Our target is an OsmC family peroxiredoxin from Methanopyri.

The target sequence: MGQVEPRCVFLGDGECEVEFVDGERMRLKSGKVAGPGEVSPLHLLAASALACTVMNAGHALEKEGIEAEVTGEARAEKDERRNVVCSIDIVIRVKPEGDVDPEEVERVARKGAAKCVITRTLGPVIVDVDVEVV

The starting minibinder: NVTQKEIVEAFYKLLKQGKDEEAAKALAKFLQKTLYKDEEEELVEWRAKAIVEQNRQFLDKESIETDMKHILKKGDQKDIEEFLKLLKSN

Here is the predicted structure of the unmutated complex.
Amino acid sequence: MGQVEPRCVFLGDGECEVEFVDGERMRLKSGKVAGPGEVSPLHLLAASALACTVMNAGHALEKEGIEAEVTGEARAEKDERRNVVCSIDIVIRVKPEGDVDPEEVERVARKGAAKCVITRTLGPVIVDVDVEVV
Amino acid sequence: NVTQKEIVEAFYKLLKQGKDEEAAKALAKFLQKTLYKDEEEELVEWRAKAIVEQNRQFLDKESIETDMKHILKKGDQKDIEEFLKLLKSN
Repeated sequence: MGQVEPRCVFLGDGECEVEFVDGERMRLKSGKVAGPGEVSPLHLLAASALACTVMNAGHALEKEGIEAEVTGEARAEKDERRNVVCSIDIVIRVKPEGDVDPEEVERVARKGAAKCVITRTLGPVIVDVDVEVV
Repeated sequence: NVTQKEIVEAFYKLLKQGKDEEAAKALAKFLQKTLYKDEEEELVEWRAKAIVEQNRQFLDKESIETDMKHILKKGDQKDIEEFLKLLKSN
């Protein structure tokens, strides 16, 4: 099944509530009014790209029998002049268990990360994925 | 920074001339070697066309410069020089 059907209610003054699935809700603020600690649609875009990338890297490592801790962080940049997200930079950090060749770990993780449906979909957004083996 | 400025000027010139396909092909070759080395050729070509189309819609050197800052980040000098040559070859 290739569909998701989130719902959303505008609450006024740049705020909305998104229901992703039954009972899973999140309040968002528009980027114009969001303060520290508040989540905006830009955060969701960046987080979706990040989570998808981390999970694909992790899955690839699991398929190769490489046990590893996989973490990541992302930074998204908005170009205010065009009102677009112009770039998303992602760093994936892989800490493998055991005596595994770091170059093989990086190769597997990077190939997995490249399968992320989100980043593959974001055509005009410049996505940069770095893989660091610790 | 001079090399980035030359790329921006050459890319802008191609778009001003309506040579979007040439700009996209040059960009795709650069991206395939750098940012998107692990992606299939058809996807990288699609990304390049999308970037060109968005810049066609705004056709603005400052916006092109913003994109090029991110695009060129992972290119070494050899890749960037090859990119410029392709942009200038029409």

All the structures and binding outcomes here are computed predictions, not measurements.

We begin with four substitutions in the binder: E to Q at position 39, L to I at 43, R to K at 47 and Q to R at 54. Given these, the design is expected to surpass the starting sequence in binding the target. In a loop, Q39 gains hydrogen bonds to the target's R120 and A114 backbone. In helix 3, I43 only grazes R120, while K47 rests against it and keeps the bonds to the target backbone at T119 and L122. R54 gives up a hydrogen bond to the target's R82, now a nearby like charge, but bonds to the backbone of V85 and P124. The new backbone bonds may explain the gain, though we cannot credit any one substitution. All four carry forward into the parent sequence, the best design so far.

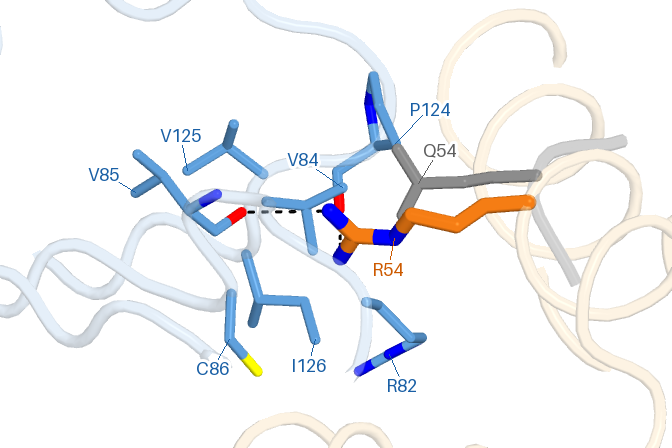
Q to R at position 54 near the target's R82, V84, V85 and P124, with the old side chain gray, the new one orange and target residues blue. Only one of the repeated predictions is pictured each time, with dashes for its possible hydrogen bonds; the text counts only contacts that most of the models share.

Next come Y to F at position 36, I to L at 51, R to K at 54 and S to A at 63. This set is flagged for a large predicted loss of affinity. In the parent sequence, Y36 bonds to the target's V127 backbone, I51 sits against its P124, and S63 bonds to its R81. Removing two hydroxyls and the arginine head group plausibly costs hydrogen bonds, but the design cannot be placed reliably on the target, so we cannot check.

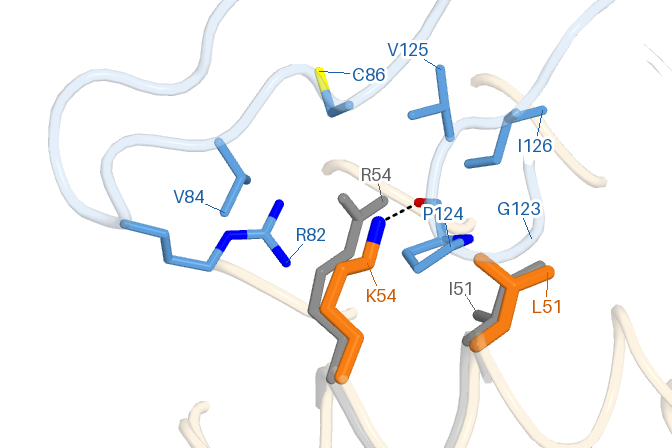
R to K at position 54 and I to L at 51, near the target's R82, V84 and P124.

Now take Q to G at position 39, A to I at 50, F to L at 58 and S to H at 63. Affinity is estimated to be far lower than that of the parent sequence. The small A50 lies against the target's G123 and P124, and both F58 and S63 lie against its R82. Larger residues at 50 and 63 might crowd these sites, and glycine cannot make Q39's side-chain bonds. With no trustworthy bound structure, the cause stays open.

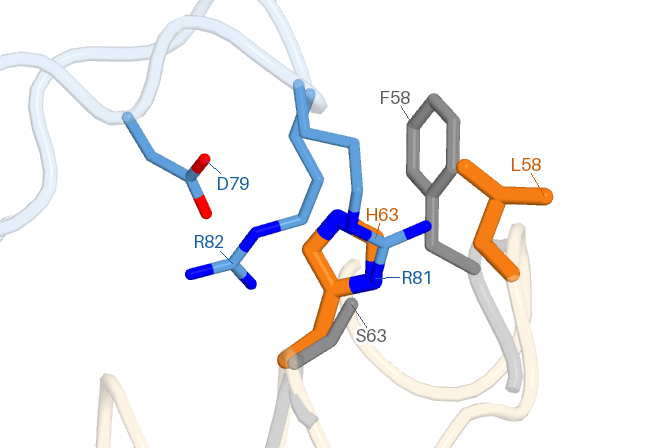
S to H at position 63 and F to L at 58, overlaid on the parent's pose beside the target's D79, R81 and R82.

With W to Y at position 46, the design looks, in the model, like a better binder than the parent sequence. This helix 3 tryptophan touches the target in the starting design but has no lasting contact in the parent. Tyrosine lies against the target's G123 and hydrogen bonds to its T121 backbone, so a slimmer ring with a polar tip seems to suit this exposed main chain. Y46 joins the parent sequence.

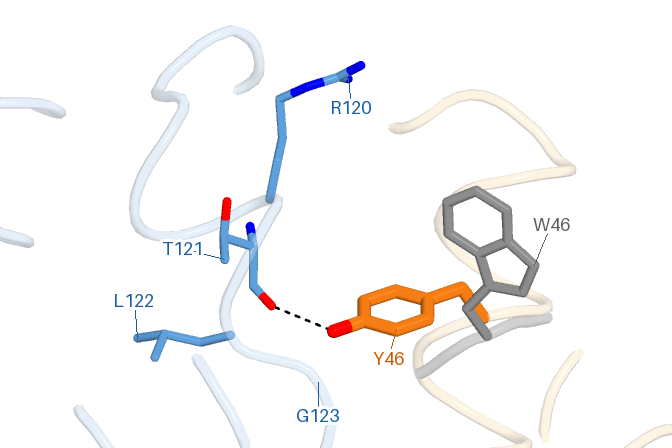
W to Y at position 46, beside the target's T121 and G123.

We evaluate K to N at position 85 for its effect on binding, and the prediction is neutral. Neither residue at this helix 5 position keeps in contact with the target, which probably explains the indifference. We keep K85.

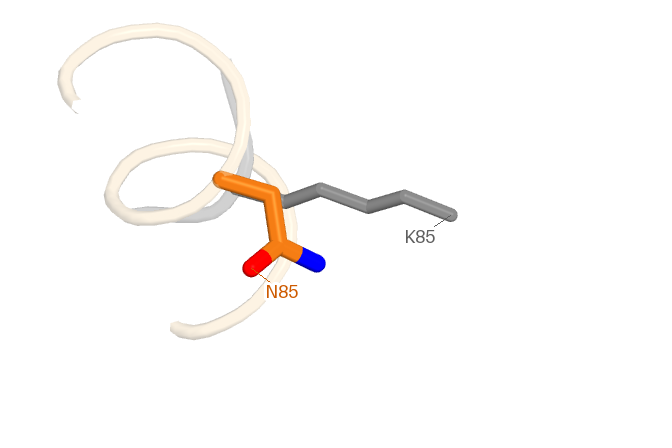
K to N at position 85, with no target residue near enough to draw.

The design with D to F at position 67 is predicted to bind far worse than the parent sequence. From helix 4, D67 forms a salt bridge with the target's R82 and touches its I126. Phenylalanine holds neither contact, and the bond from the binder's S63 to the target's R81 goes too. The aspartate may help organize this arginine-bearing target loop.

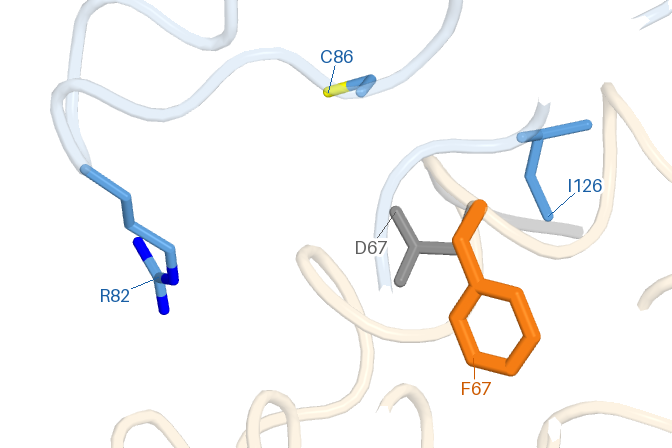
D to F at position 67, with the target's R82, C86 and I126.

Given E to A at position 40, D to K at 60, E to L at 62 and I to V at 71, the design is expected to fall short of the parent sequence in binding. Position 40 loses its salt bridge to the target's R120, and positions 60 and 62 lose theirs to its R81. L62 still touches that arginine, and V71 still touches the target's I126. Lost charge pairing is a likely cause, though we cannot divide it among the sites.

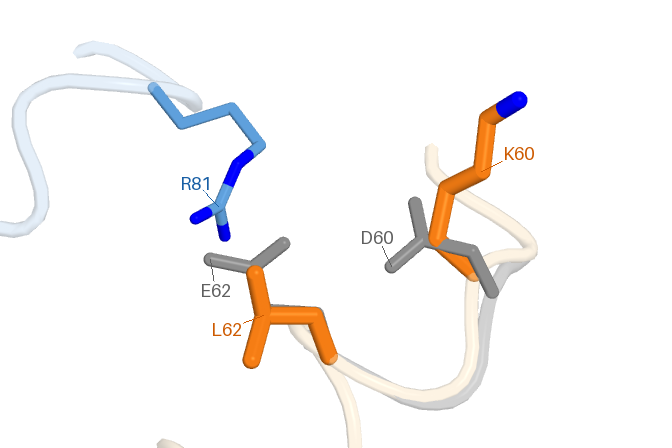
E to L at position 62 and D to K at 60, around the target's R81.

Another design combines R to K at position 54, D to H at 60, E to K at 62 and K to Y at 73. The prediction flags a loss of affinity. K54 misses the target's V85 backbone, the salt bridges to its R81 disappear, and Y73 cannot replace lysine's pairing with its D89 and D128. New hydrogen bonds, from the binder's K62 backbone and N55 to the target's R81 and R82 respectively, apparently do not compensate.

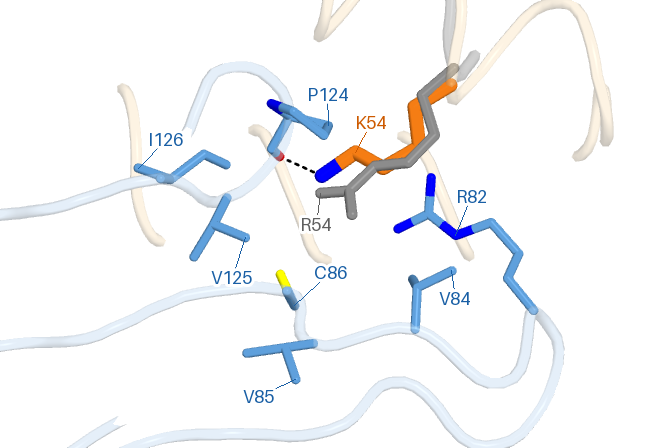
R to K at position 54, with the target's R82, V85, P124 and I126.

What about R to K at position 54 alone? Affinity is estimated to be lower than that of the parent sequence. Lysine keeps the positive charge and the bond to the target's P124 backbone, but loses the V85 bond and the contact with V84. This suggests that shape matters here: arginine's broad, flat head can span backbone carbonyls that a single amine struggles to reach together.

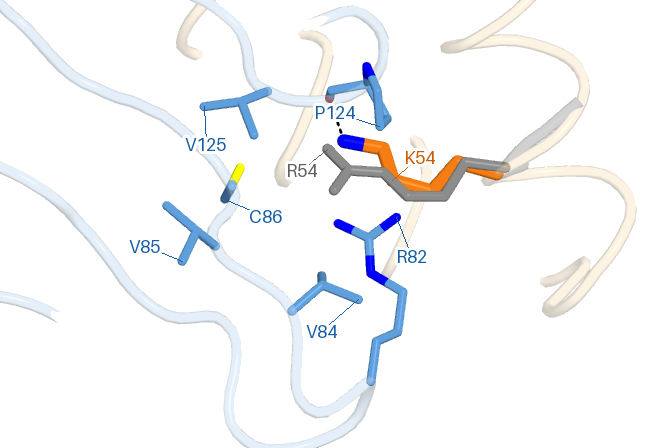
R to K at position 54, beside the target's V84, V85 and P124.

With K to I at position 47, the modelled design looks like a much worse binder than the parent sequence. Lysine bonds to the target backbone at T119 and L122 and lies along its R120, whereas isoleucine only contacts its G123. The short, branched side chain has no hydrogen bond donor, which probably accounts for the drop.

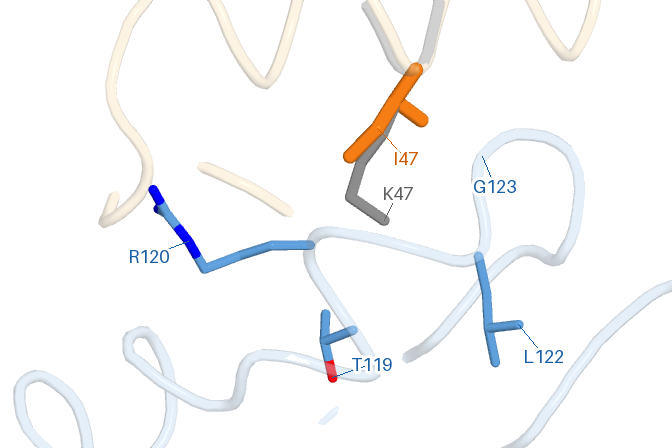
K to I at position 47, with the target's T119, R120, L122 and G123.

For H to Y at position 70, in helix 4, the computed call on binding is neutral. Histidine hydrogen bonds to the target's E77 and S87. Tyrosine gives up those bonds but spreads across the target's E77, C86, S87 and I126. Broader packing seems to offset the polar loss, and we keep H70.

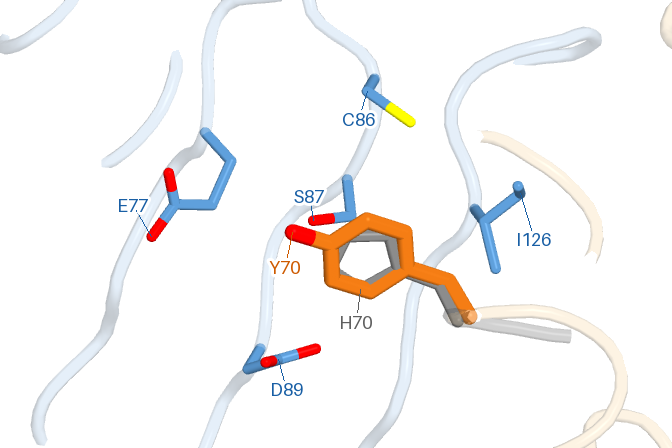
H to Y at position 70, among the target's E77, C86, S87 and I126.

The design with R to E at position 54 is predicted to bind far worse than the parent sequence. You might expect an acid to pair with the target's nearby R82, but no salt bridge appears. Glutamate only touches the target's P124, and the binder's S63 loses its bond to R81. Donating hydrogen bonds to backbone, which a carboxylate cannot do, seems to matter more than avoiding a like charge.

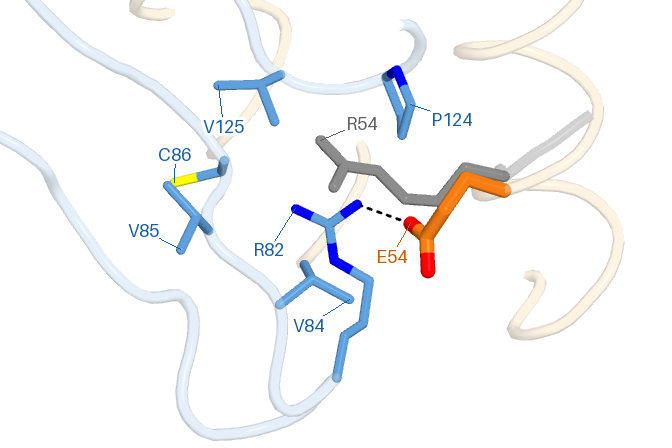
R to E at position 54, near the target's R82, V85 and P124.

Given E to Q at position 40, I to G at 43, K to S at 47 and D to P at 67, the design is expected to bind far more weakly than the parent sequence. No dependable complex emerges, so we reason from what is removed: the acids that pair with the target's R120 and R82, I43's packing against R120, and K47's reach to the target backbone. Glycine and proline may also destabilize helices 3 and 4.

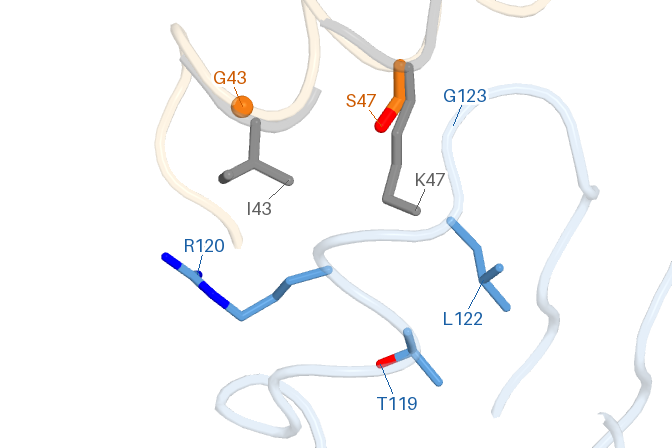
K to S at position 47 and I to G at 43, overlaid on the parent's pose near the target's T119, R120 and L122.

Y to F at position 36, on its own, is flagged for a predicted loss of affinity. This loop tyrosine bonds to the backbone of the target's V127, while phenylalanine just brushes that residue. The two differ only by a hydroxyl, so that group likely helps fasten the loop to the target strand.

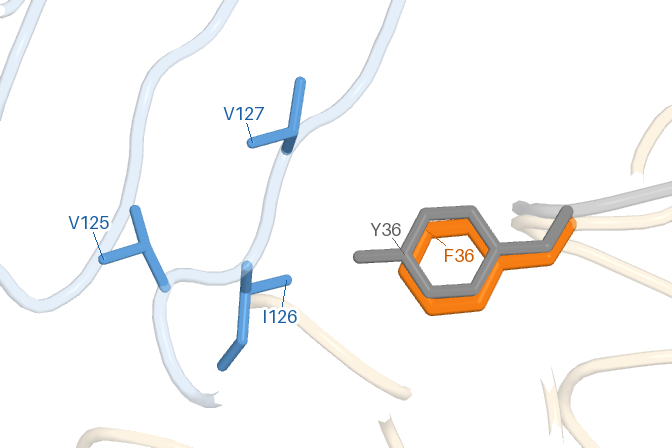
Y to F at position 36, alongside the target's V125, I126 and V127.

With Q to L at position 39, affinity is estimated to be close to that of the parent sequence. Leucine stays against the target's A114 but loses the hydrogen bonds to that residue's backbone and to R120. Those bonds may add little over nonpolar contact here. Q39 stays.

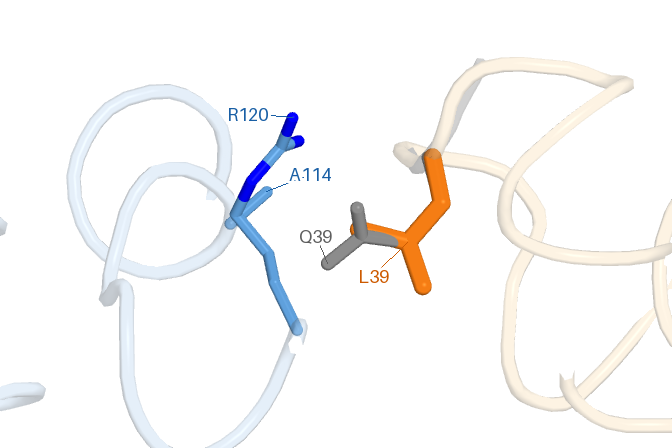
Q to L at position 39, with the target's A114 and R120.

With D to Y at position 67, the design looks in prediction like a far worse binder than the parent sequence. Tyrosine touches the target's C86 and I126 but forfeits the salt bridge to its R82. The binder's F58 and D60 pick up bonds to that arginine, yet R54 loses its bond to the target's P124, K47 comes off its R120, and K74 nears the like-charged R110. As with phenylalanine, replacing the small acid with a ring appears to unsettle the wider interface.

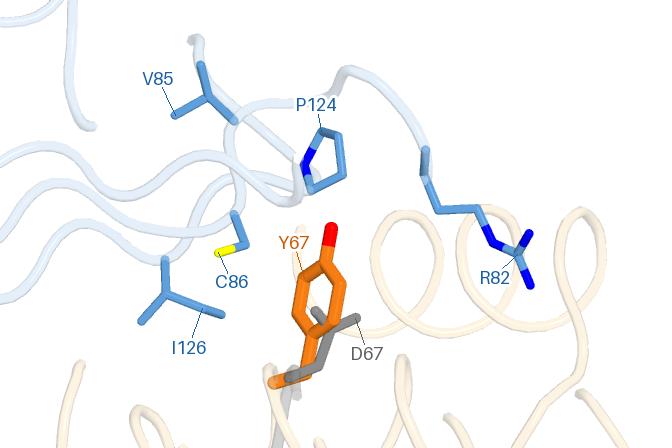
D to Y at position 67, near the target's R82, C86, P124 and I126.

We evaluate R to W at position 54, and the predicted effect on binding is unfavorable. Tryptophan preserves the packing against the target's V84 and P124 but makes none of arginine's backbone bonds. Covering this site is apparently not enough.

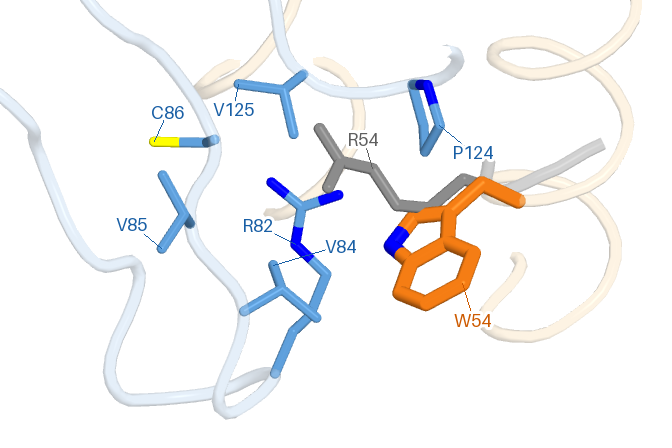
R to W at position 54, beside the target's V84, V85 and P124.

The design with E to P at position 40 is predicted to bind better than the parent sequence. A salt bridge with the target's R120 gives way to simple packing against it, a trade that does not itself explain the gain. Proline may stiffen this binder loop in a useful shape. P40 joins the parent sequence.

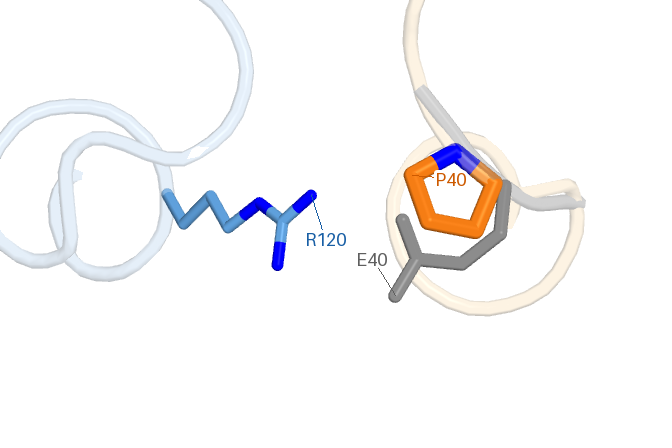
E to P at position 40, next to the target's R120.

Given Y to N at position 46, the design is expected to fall short of this new parent sequence in binding. Asparagine loses the bond to the target's T121 backbone and the contact with its G123. The binder's K47 and K73 also stop packing against the target's R120 and D128, respectively. Asparagine is polar, but probably too short for the job.

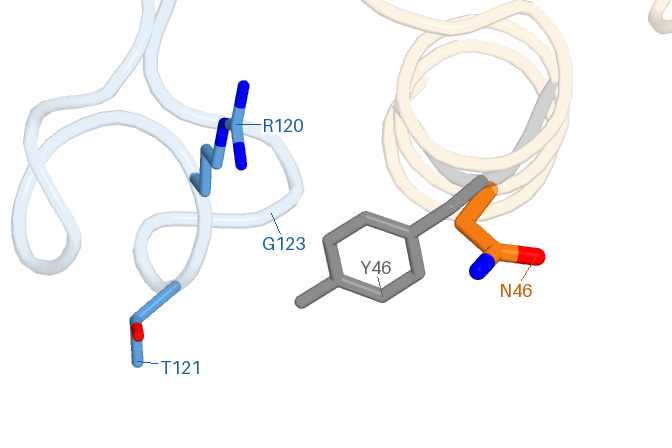
Y to N at position 46, with the target's R120, T121 and G123.

The best design overall therefore carries Q39, P40, I43, Y46, K47 and R54. It is predicted to bind far better than the starting sequence, and its interface is modelled with confidence.

Its sequence: NVTQKEIVEAFYKLLKQGKDEEAAKALAKFLQKTLYKDQPEEIVEYKAKAIVERNRQFLDKESIETDMKHILKKGDQKDIEEFLKLLKSN

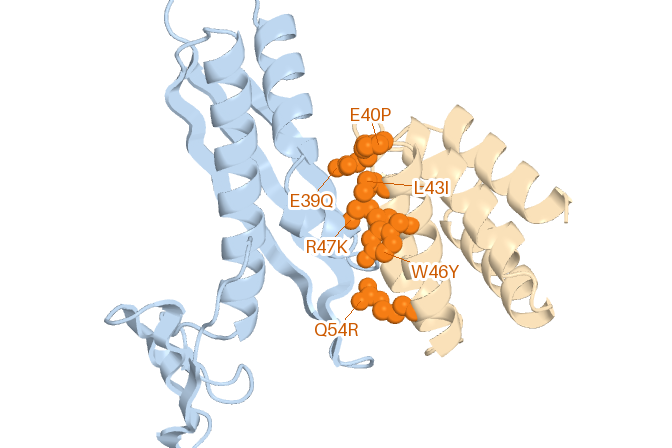
The final complex, with the target pale blue, the binder pale orange and side chains that differ from the start as orange spheres.

So what does this target want? The predictions favor side chains that reach its backbone and donate hydrogen bonds: binder Y36 to target V127, Y46 to T121, K47 to T119 and L122, and R54 to V85 and P124. At position 54, arginine outperforms lysine, tryptophan and glutamate despite the neighboring positive charge.

They also favor aspartate at binder position 67, facing the target's R82. Acids at 60 and 62 for its R81, and lysine at 73 for its D89 and D128, seem worth keeping, although that evidence comes only from combined substitutions. At position 40, proline is preferred to a salt-bridging glutamate, and there is room for leucine at 39, tyrosine at 70 and asparagine at 85.

The predictions argue against an aromatic ring at 67, an acid at 54, a short nonpolar residue at 47, and any loss of the hydroxyl at 36 or the reach at 46.